# Reading an antibody interface on a Fic family protein

The target, a Fic family protein from Gammaproteobacteria, possibly a single domain: MLKAKFWRRIDQTQLTKKQAKVLNRMLDGDFEQGINSSQYQKVAEVSRPTATRHLAHLVELGCLKSTGAGGRSTRYILNYI

The starting antibody Fv, numbered sequentially along each chain: VH: QVQLKESGPGLVAPSQSLSITCTVSGFSLTGYEVHWVRQPPGKGLEWLGIIYPDGEKSYDSALMSRLSISKDNSKSQVFLKMNSLQSTDTAMYYCASKSYLLSYYTVYWGQGTLVTVSA VL: DVLMTQTPLSLPVSLGDQASISCRSSQIPEYEDDKDFFEWYLQKPGQSPKLLIYKVSNRASGVPDRFSGSGSGTDFTLKISGVEAEDLGVYYCFQEFSNSGTFGGGTQLEIK

The two are predicted to dock like this:
């Protein structure tokens, strides 16, 4: 239900297959405390610089939002709104 | 418009620590990585390290025991600290960022700041 | 440790000549997209470096078409067809990998 609502809001044609793969893992309950670039890299099997580009794009599209304002490391969580 | 500007101490005595601040404008540190690069006088470019948007870092393996990179996203500042300076650390220090703004790829460099390690 | 071996170290040319600069990485690509982070820079005297080529072969904005990049795997080449006086300076290759970045040693392009 939440996964189906998420995908009705998000235009999948703007995503790479790797971005969609990671989002589906998160929608299925992985990375509940958020994902960082190293974790993204392992799931998507891309370089770290590509992982950072993919995450930034997912934030821009409204798929993810960043956390850790005031903290040392930023993590990304699903944006259900 | 994108700008990066380094601010450092100029002259530093041997064995002391170096602190340099890179102040950025025109982009958010939550979206873009920042590299640190140095150039000793008359020599080539040397990559020092990187801080990613998520705050993770990587350093040159030969220097990593002496380097620390950090940032303050709200102040748009990136910090380089290097301990145990020697005369061989005399160099122009740059910060740089790869930009994806405006649908094209480019790399912005600061103008650099010279740090001289001398008694 | 990754080493980028750049040759030649010094390249004297006459205006109008073709110049060719080679860069070799000691590390094979870990990911297919590692090639997206191979770049060439030009540093003119007294200036910060400027991007010439990104993703092995794409010219940066404002870079003349006499500059071309090629290569794959560990071997990369920058060619300049018809060298002009404004091309003088030091050329650097750069490769970013997941946890490292490395410049080549530089090639000084100078007029005979």
């Amino acid at each position: 239900m939440l996964k189906a609502k998420f995908w009705r809001r998000i235009d999948q044609t703007q995503l790479t297959k790797k971005q969609a793969k990671v989002l589906n893992r998160m929608l299925d309950g992985d990375f509940e405390q958020g994902i960082n670039s190293s974790q993204y890299q392992k799931v998507a099997e891309v370089s770290r610089p590509t992982a950072t580009r993919h995450l930034a794009h997912l934030v821009e599209l409204g798929c993810l939002k960043s956390t850790g304002a005031g903290g040392r490391s930023t993590r990304y969580i699903l944006n259900y709104i | 418009q994108v700008q990066l500007k380094e601010s450092g101490p100029g002259l530093v005595a041997p064995s002391q620590s170096l602190s340099i601040t890179c102040t950025v404008s025109g982009f958010s540190l939550t979206g873009y990585e920042v590299h640190w690069v140095r150039q000793p006088p008359g020599k080539g470019l040397e990559w020092l390290g990187i801080i990613y948007p998520d705050g993770e870092k990587s350093y040159d393996s030969a220097l990593m025991s002496r380097l620390s990179i950090s940032k303050d996203n709200s102040k748009s500042q990136v910090f380089l600290k290097m301990n145990s300076l020697q005369s061989t650390d005399t160099a122009m220090y740059y910060c740089a960022s790869k930009s994806y703004l405006l649908s094209y790829y480019t790399v912005y460099w600061g103008q650099g700041t010279l740090v001289t390690v001398s008694a | 440790d990754v080493l980028m071996t750049q040759t030649p170290l010094s390249l004297p040319v006459s205006l109008g000549d073709q110049a060719s600069i080679s860069c070799r990485s000691s590390q094979i690509p870990e990911y297919e997209d590692d090639k997206d982070f191979f770049e060439w820079y030009l540093q003119k005297p007294g200036q910060s470096p400027k991007l010439l080529i990104y993703k092995v072969s794409n010219r940066a904005s404002g870079v003349p078409d006499r500059f071309s990049g090629s290569g794959s795997g560990t071997d990369f080449t920058l060619k300049i067809s018809g060298v002009e006086a404004e091309d003088l300076g030091v050329y650097y290759c750069f490769q970013e990998f997941s946890n490292s970045g490395t410049f080549g040693g530089g090639t000084q392009l100078e007029i005979k």

The starting site centers on target residues E45 to R53, running from a loop into a helix, with N36 to S38, Q41 and T74 also involved. All structures and binding effects here are computed, not measured. Each mutant is compared with the reference, the best design so far.

## Heavy-chain D54L

In CDR-H2, D54 hydrogen-bonds to target S37 and T74. What does a nonpolar replacement do?

Prediction: The mutant is predicted to bind far better and becomes the reference. The pose shifts, and L54 settles against target L55, A56 and Y76. Shedding the charge or finding this greasy patch may help, though the shift blurs the cause.

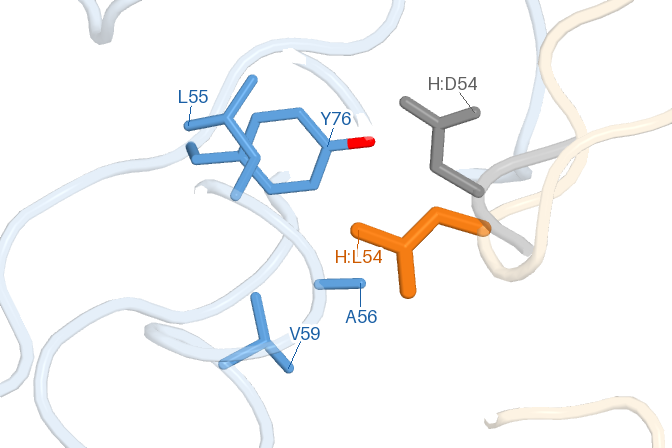
Heavy-chain D54L near target L55, A56, V59 and Y76, with the old binder laid onto the new pose (old side chain gray, new orange, target blue). Here and below, any dashes link polar atoms that lie close in one sampled model; a bond that most other predictions lack is treated as absent in the text.

## Heavy-chain E56M

Nearby E56 forms a salt bridge with target R48, hydrogen-bonds to S37 and touches G71 and R72. How does methionine compare?

Prediction: Predicted binding is weaker, so E56 stays. M56 retains only the contacts with target G71 and R72. The lost salt bridge and hydrogen bond probably explain the decline.

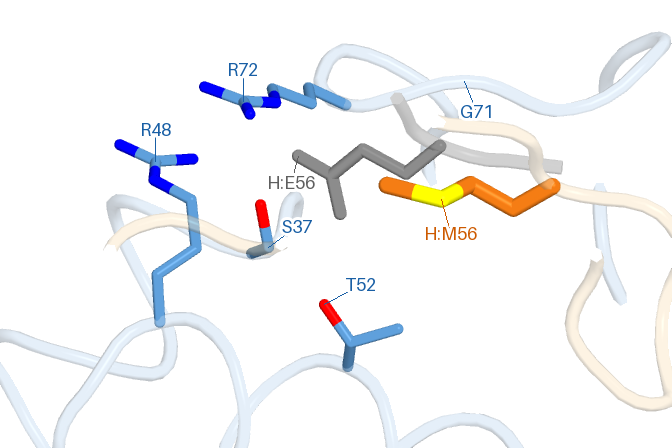
Heavy-chain E56M beside target S37, R48, T52, G71 and R72.

## Light-chain D33T + S98Y

D33, in CDR-L1, hydrogen-bonds to target S47 and T50; S98, in CDR-L3, to Q41 and the R48 backbone. What follows when both change?

Prediction: The pair is expected to reduce affinity sharply and is dropped. The model cannot place this antibody reliably. Disrupted hydrogen bonds or tyrosine's bulk could be responsible.

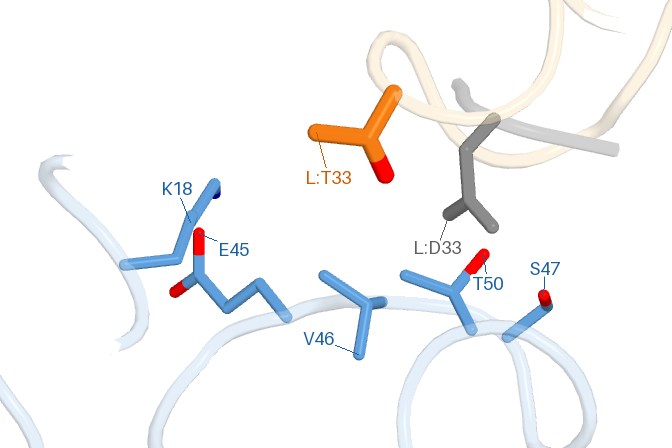
Light-chain D33T with target K18, E45, V46, S47 and T50.

## Heavy-chain E33M + K57D

E33, in CDR-H1, forms a salt bridge with target R53, while the K57 backbone hydrogen-bonds to R48. How much do these charges matter?

Prediction: Predicted binding is essentially unchanged, and the reference stands. M33 lies against target R53, D57 only grazes the target, and heavy-chain G55 gains a backbone hydrogen bond with target G71. Gains and losses may cancel.

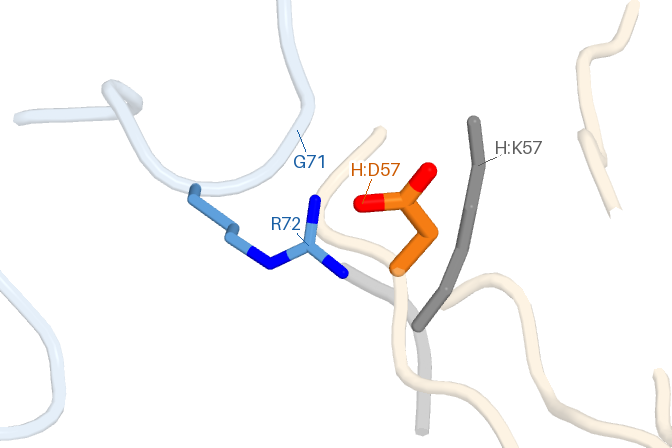
Heavy-chain K57D near target G71 and R72.

## Heavy-chain Y100F + light-chain E96Q

Heavy-chain Y100, in CDR-H3, rests on target R53, and light-chain E96 on P49. What happens without the hydroxyl and the charge?

Prediction: This mutant is predicted to bind better, and both swaps carry forward. F100 touches target A56 as well as R53, while Q96 stays on P49. Less polar side chains may suit these hydrocarbon surfaces, but neither swap is tested alone.

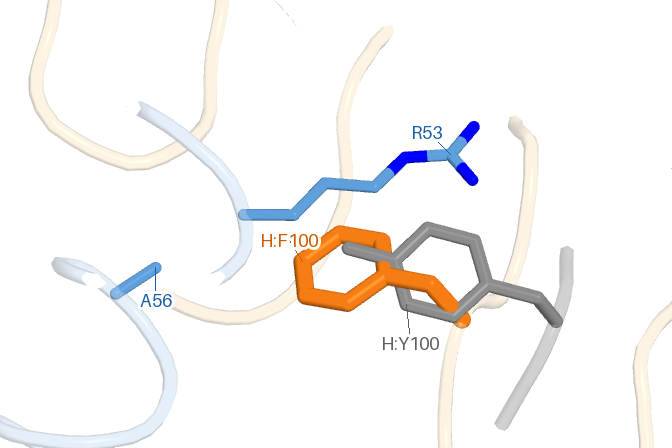
Heavy-chain Y100F with target R53 and A56.

## Heavy-chain P53V + L54N

P53 touches target A56, and L54 sits against L55, A56 and Y76. How do valine and asparagine fare here?

Prediction: Predicted binding is improved, making this the new reference. V53 only brushes target A56, while N54 touches T74 and forms a backbone-to-backbone hydrogen bond with G71. Replacing proline may let the loop adjust. Leucine is evidently dispensable; what it shares with asparagine is the absence of aspartate's charge.

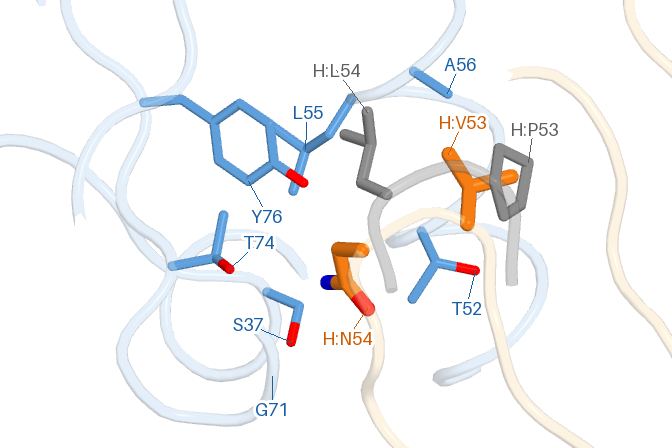
Heavy-chain P53V + L54N among target S37, T52, L55, A56, G71, T74 and Y76.

## Light-chain D34W

D34 makes only glancing contact with target S47. What does a large aromatic ring do here?

Prediction: The swap is expected to reduce affinity and is discarded. W34 finds no lasting contact, and neighboring light-chain D33 loses touch with target V46. The replacement may unsettle CDR-L1.

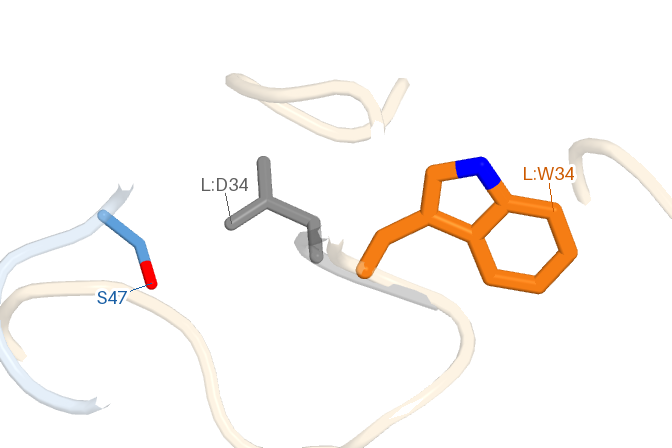
Light-chain D34W near target S47.

## Heavy-chain Y52F + light-chain Q96L

Heavy-chain Y52 lies across target R48, P49 and T52, and light-chain Q96 touches P49. What comes of making both less polar?

Prediction: Predicted binding stays about level, so neither swap is kept. Both new residues meet the same partners as before, suggesting that packing matters more here than the polar groups.

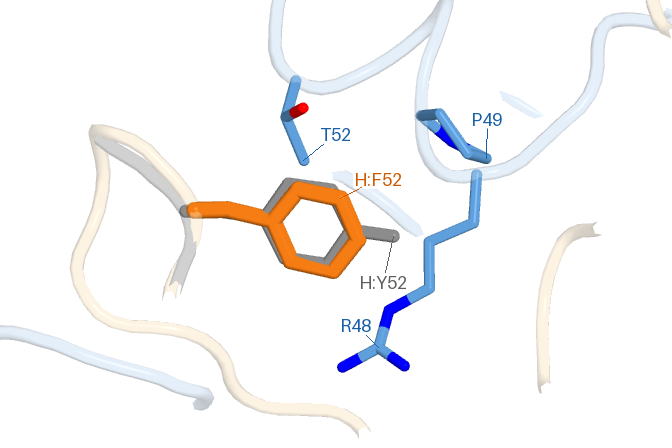
Heavy-chain Y52F with target R48, P49 and T52.

## Heavy-chain S58L + light-chain Y31W

Heavy-chain S58 skims target R48, while light-chain Y31 covers E45, V46 and S47. How do larger side chains perform?

Prediction: The mutant is predicted to bind worse, leaving the reference in place. L58 and W31 reach no new partners, and heavy-chain N54 loses target T74. These small contact changes offer no clear explanation.

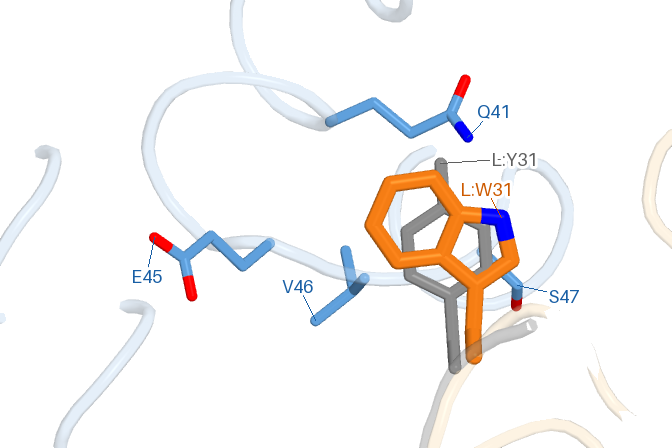
Light-chain Y31W beside target Q41, E45, V46 and S47.

## Heavy-chain G55D

G55 sits just within reach of target G71. What does an acidic side chain change?

Prediction: There is little change in predicted binding, and glycine stays. D55 merely brushes target G70 and G71, so its charge seems to lack a partner.

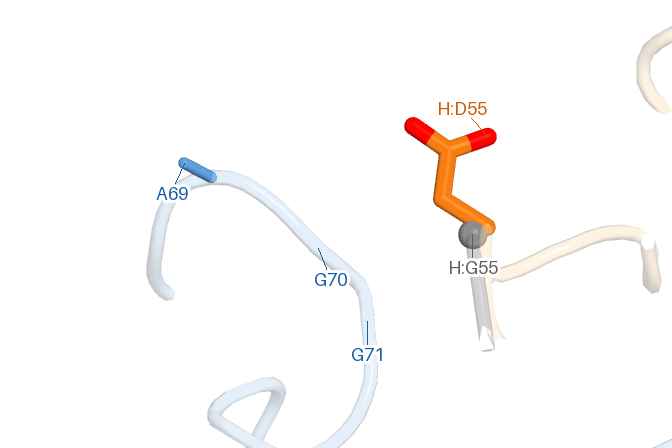
Heavy-chain G55D near target A69, G70 and G71.

## Heavy-chain L101F + light-chain F37W

Heavy-chain L101 touches target H57, and light-chain F37 rests on P49, T50 and R53. What happens when both grow?

Prediction: Predicted binding is reduced, and the pair is set aside. W37 adds a hydrogen bond to target T50, while F101 trades H57 for E60. Heavy-chain E33, Y52 and F100 each lose some packing, so the extra bulk may disturb the surrounding fit.

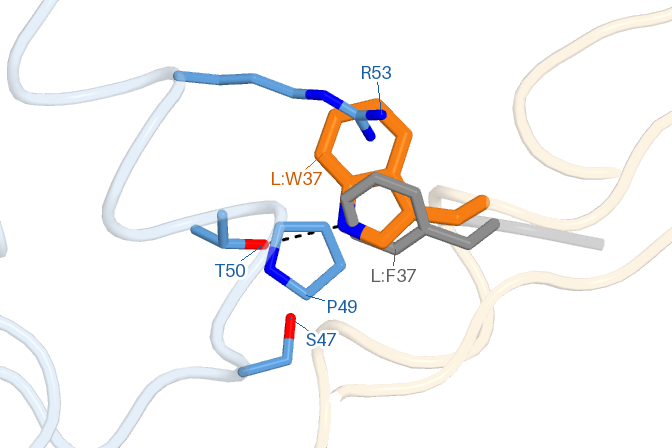
Light-chain F37W with target S47, P49, T50 and R53.

## Light-chain D33H + Q96R

D33 hydrogen-bonds to target T50 and to both the side chain and backbone of S47; Q96 touches P49. How are histidine and arginine received?

Prediction: Predicted binding is far weaker, and the reference holds. The antibody adopts a different pose, with H33 at target Y80 and I81 and R96 making no stable contact. Losing aspartate's hydrogen bonds is a plausible cause, as is bringing positive charge toward an arginine-rich site.

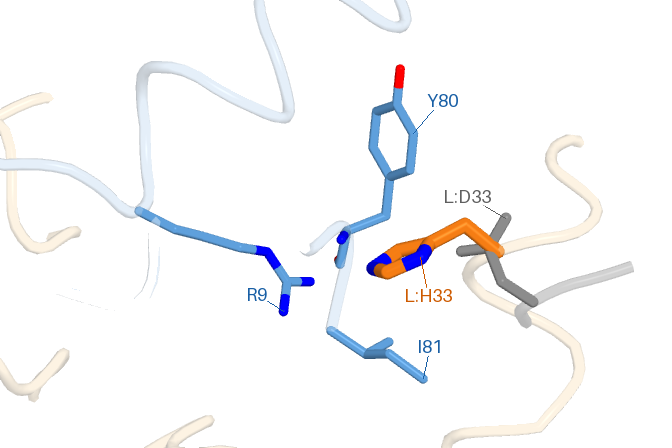
Light-chain D33H with target R9, Y80 and I81, the old binder laid onto the new pose.

## Heavy-chain E33I + E56V

These glutamates form salt bridges with target R53 and R48, respectively. What do branched nonpolar residues do in their place?

Prediction: The mutant is predicted to bind far worse and is not kept. No reliable pose emerges. Removing both salt bridges probably contributes; the earlier mutants point more clearly to E56 than to E33.

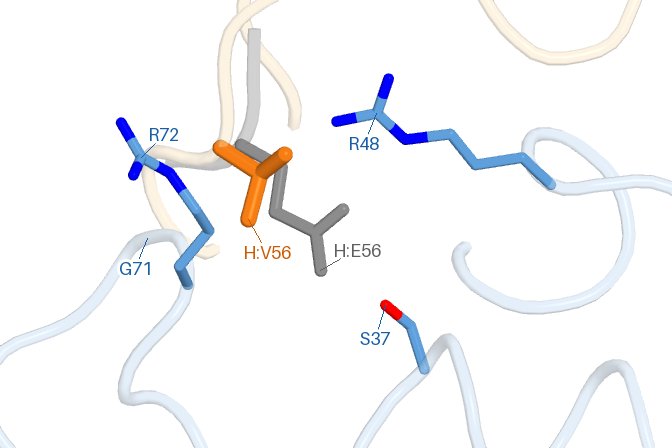
Heavy-chain E56V with target S37, R48, G71 and R72, the mutant laid onto the earlier design's pose.

## Light-chain D34K + F37V

D34 lies at the fringe of target S47, and F37 spans P49, T50 and R53. What results from a reversed charge and a smaller side chain?

Prediction: A large drop in affinity is expected, so both are rejected. K34 has no consistent partner, and V37 scarcely reaches the surface the ring covered. Heavy-chain K98 also ends up near target R53. Lost packing and charge repulsion may both contribute.

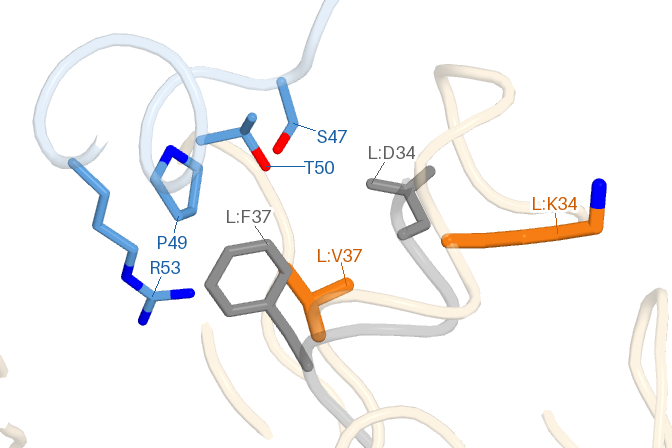
Light-chain D34K + F37V near target S47, P49, T50 and R53.

## Heavy-chain F100E

F100 lies against target R53 and A56. How does an acid compare with a ring beside this arginine?

Prediction: Predicted binding is weaker, and F100 remains. E100 forms a salt bridge with target R53 but loses A56, and heavy-chain E33, E56 and L101 lose some packing. The charge pair apparently cannot repay the lost aromatic contact.

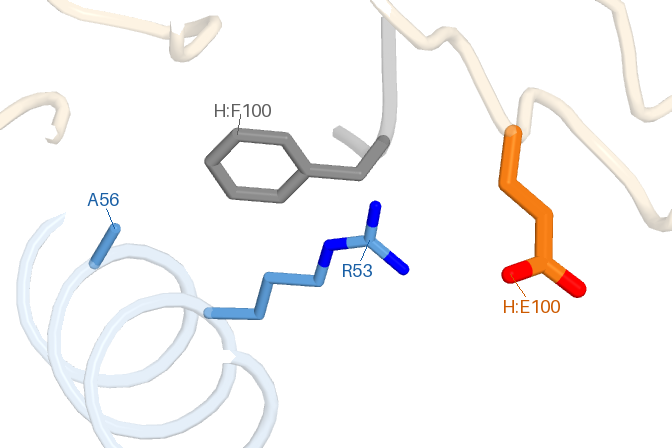
Heavy-chain F100E with target R53 and A56.

## What the target wants

The best design carries heavy-chain P53V + D54N + Y100F and light-chain E96Q. It has a confidently modelled interface and is predicted to bind far better than the start.

Its sequence: VH: QVQLKESGPGLVAPSQSLSITCTVSGFSLTGYEVHWVRQPPGKGLEWLGIIYVNGEKSYDSALMSRLSISKDNSKSQVFLKMNSLQSTDTAMYYCASKSFLLSYYTVYWGQGTLVTVSA VL: DVLMTQTPLSLPVSLGDQASISCRSSQIPEYEDDKDFFEWYLQKPGQSPKLLIYKVSNRASGVPDRFSGSGSGTDFTLKISGVEAEDLGVYYCFQQFSNSGTFGGGTQLEIK

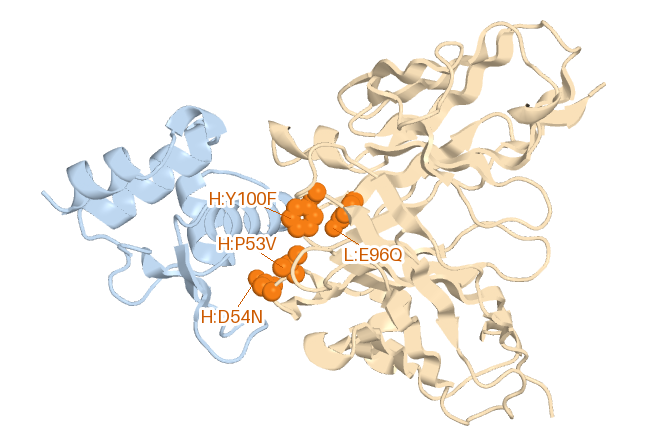
The final complex, with the target pale blue, the binder pale orange and side chains that differ from the start as orange spheres.

The predictions favor acids with well-placed partners: heavy-chain E56 at target R48 and S37, and light-chain D33 at target S47 and T50, although D33 changes only in paired swaps. Heavy-chain E33 pairs with target R53 but seems more negotiable.

They also favor aromatic cover from target E45 to A56, supplied by light-chain Y31 and F37 and heavy-chain Y52 and F100. Uncharged residues appear to suit heavy-chain 54 and light-chain 96, with heavy-chain V53 accompanying N54 in the preferred loop.

The modelled losses argue against tryptophan in CDR-L1, shrinking light-chain F37, adding positive charge at light-chain 34 or 96, and trading heavy-chain F100 for a salt bridge. Most of those warnings come from paired swaps, so they apply most firmly to the combinations tested.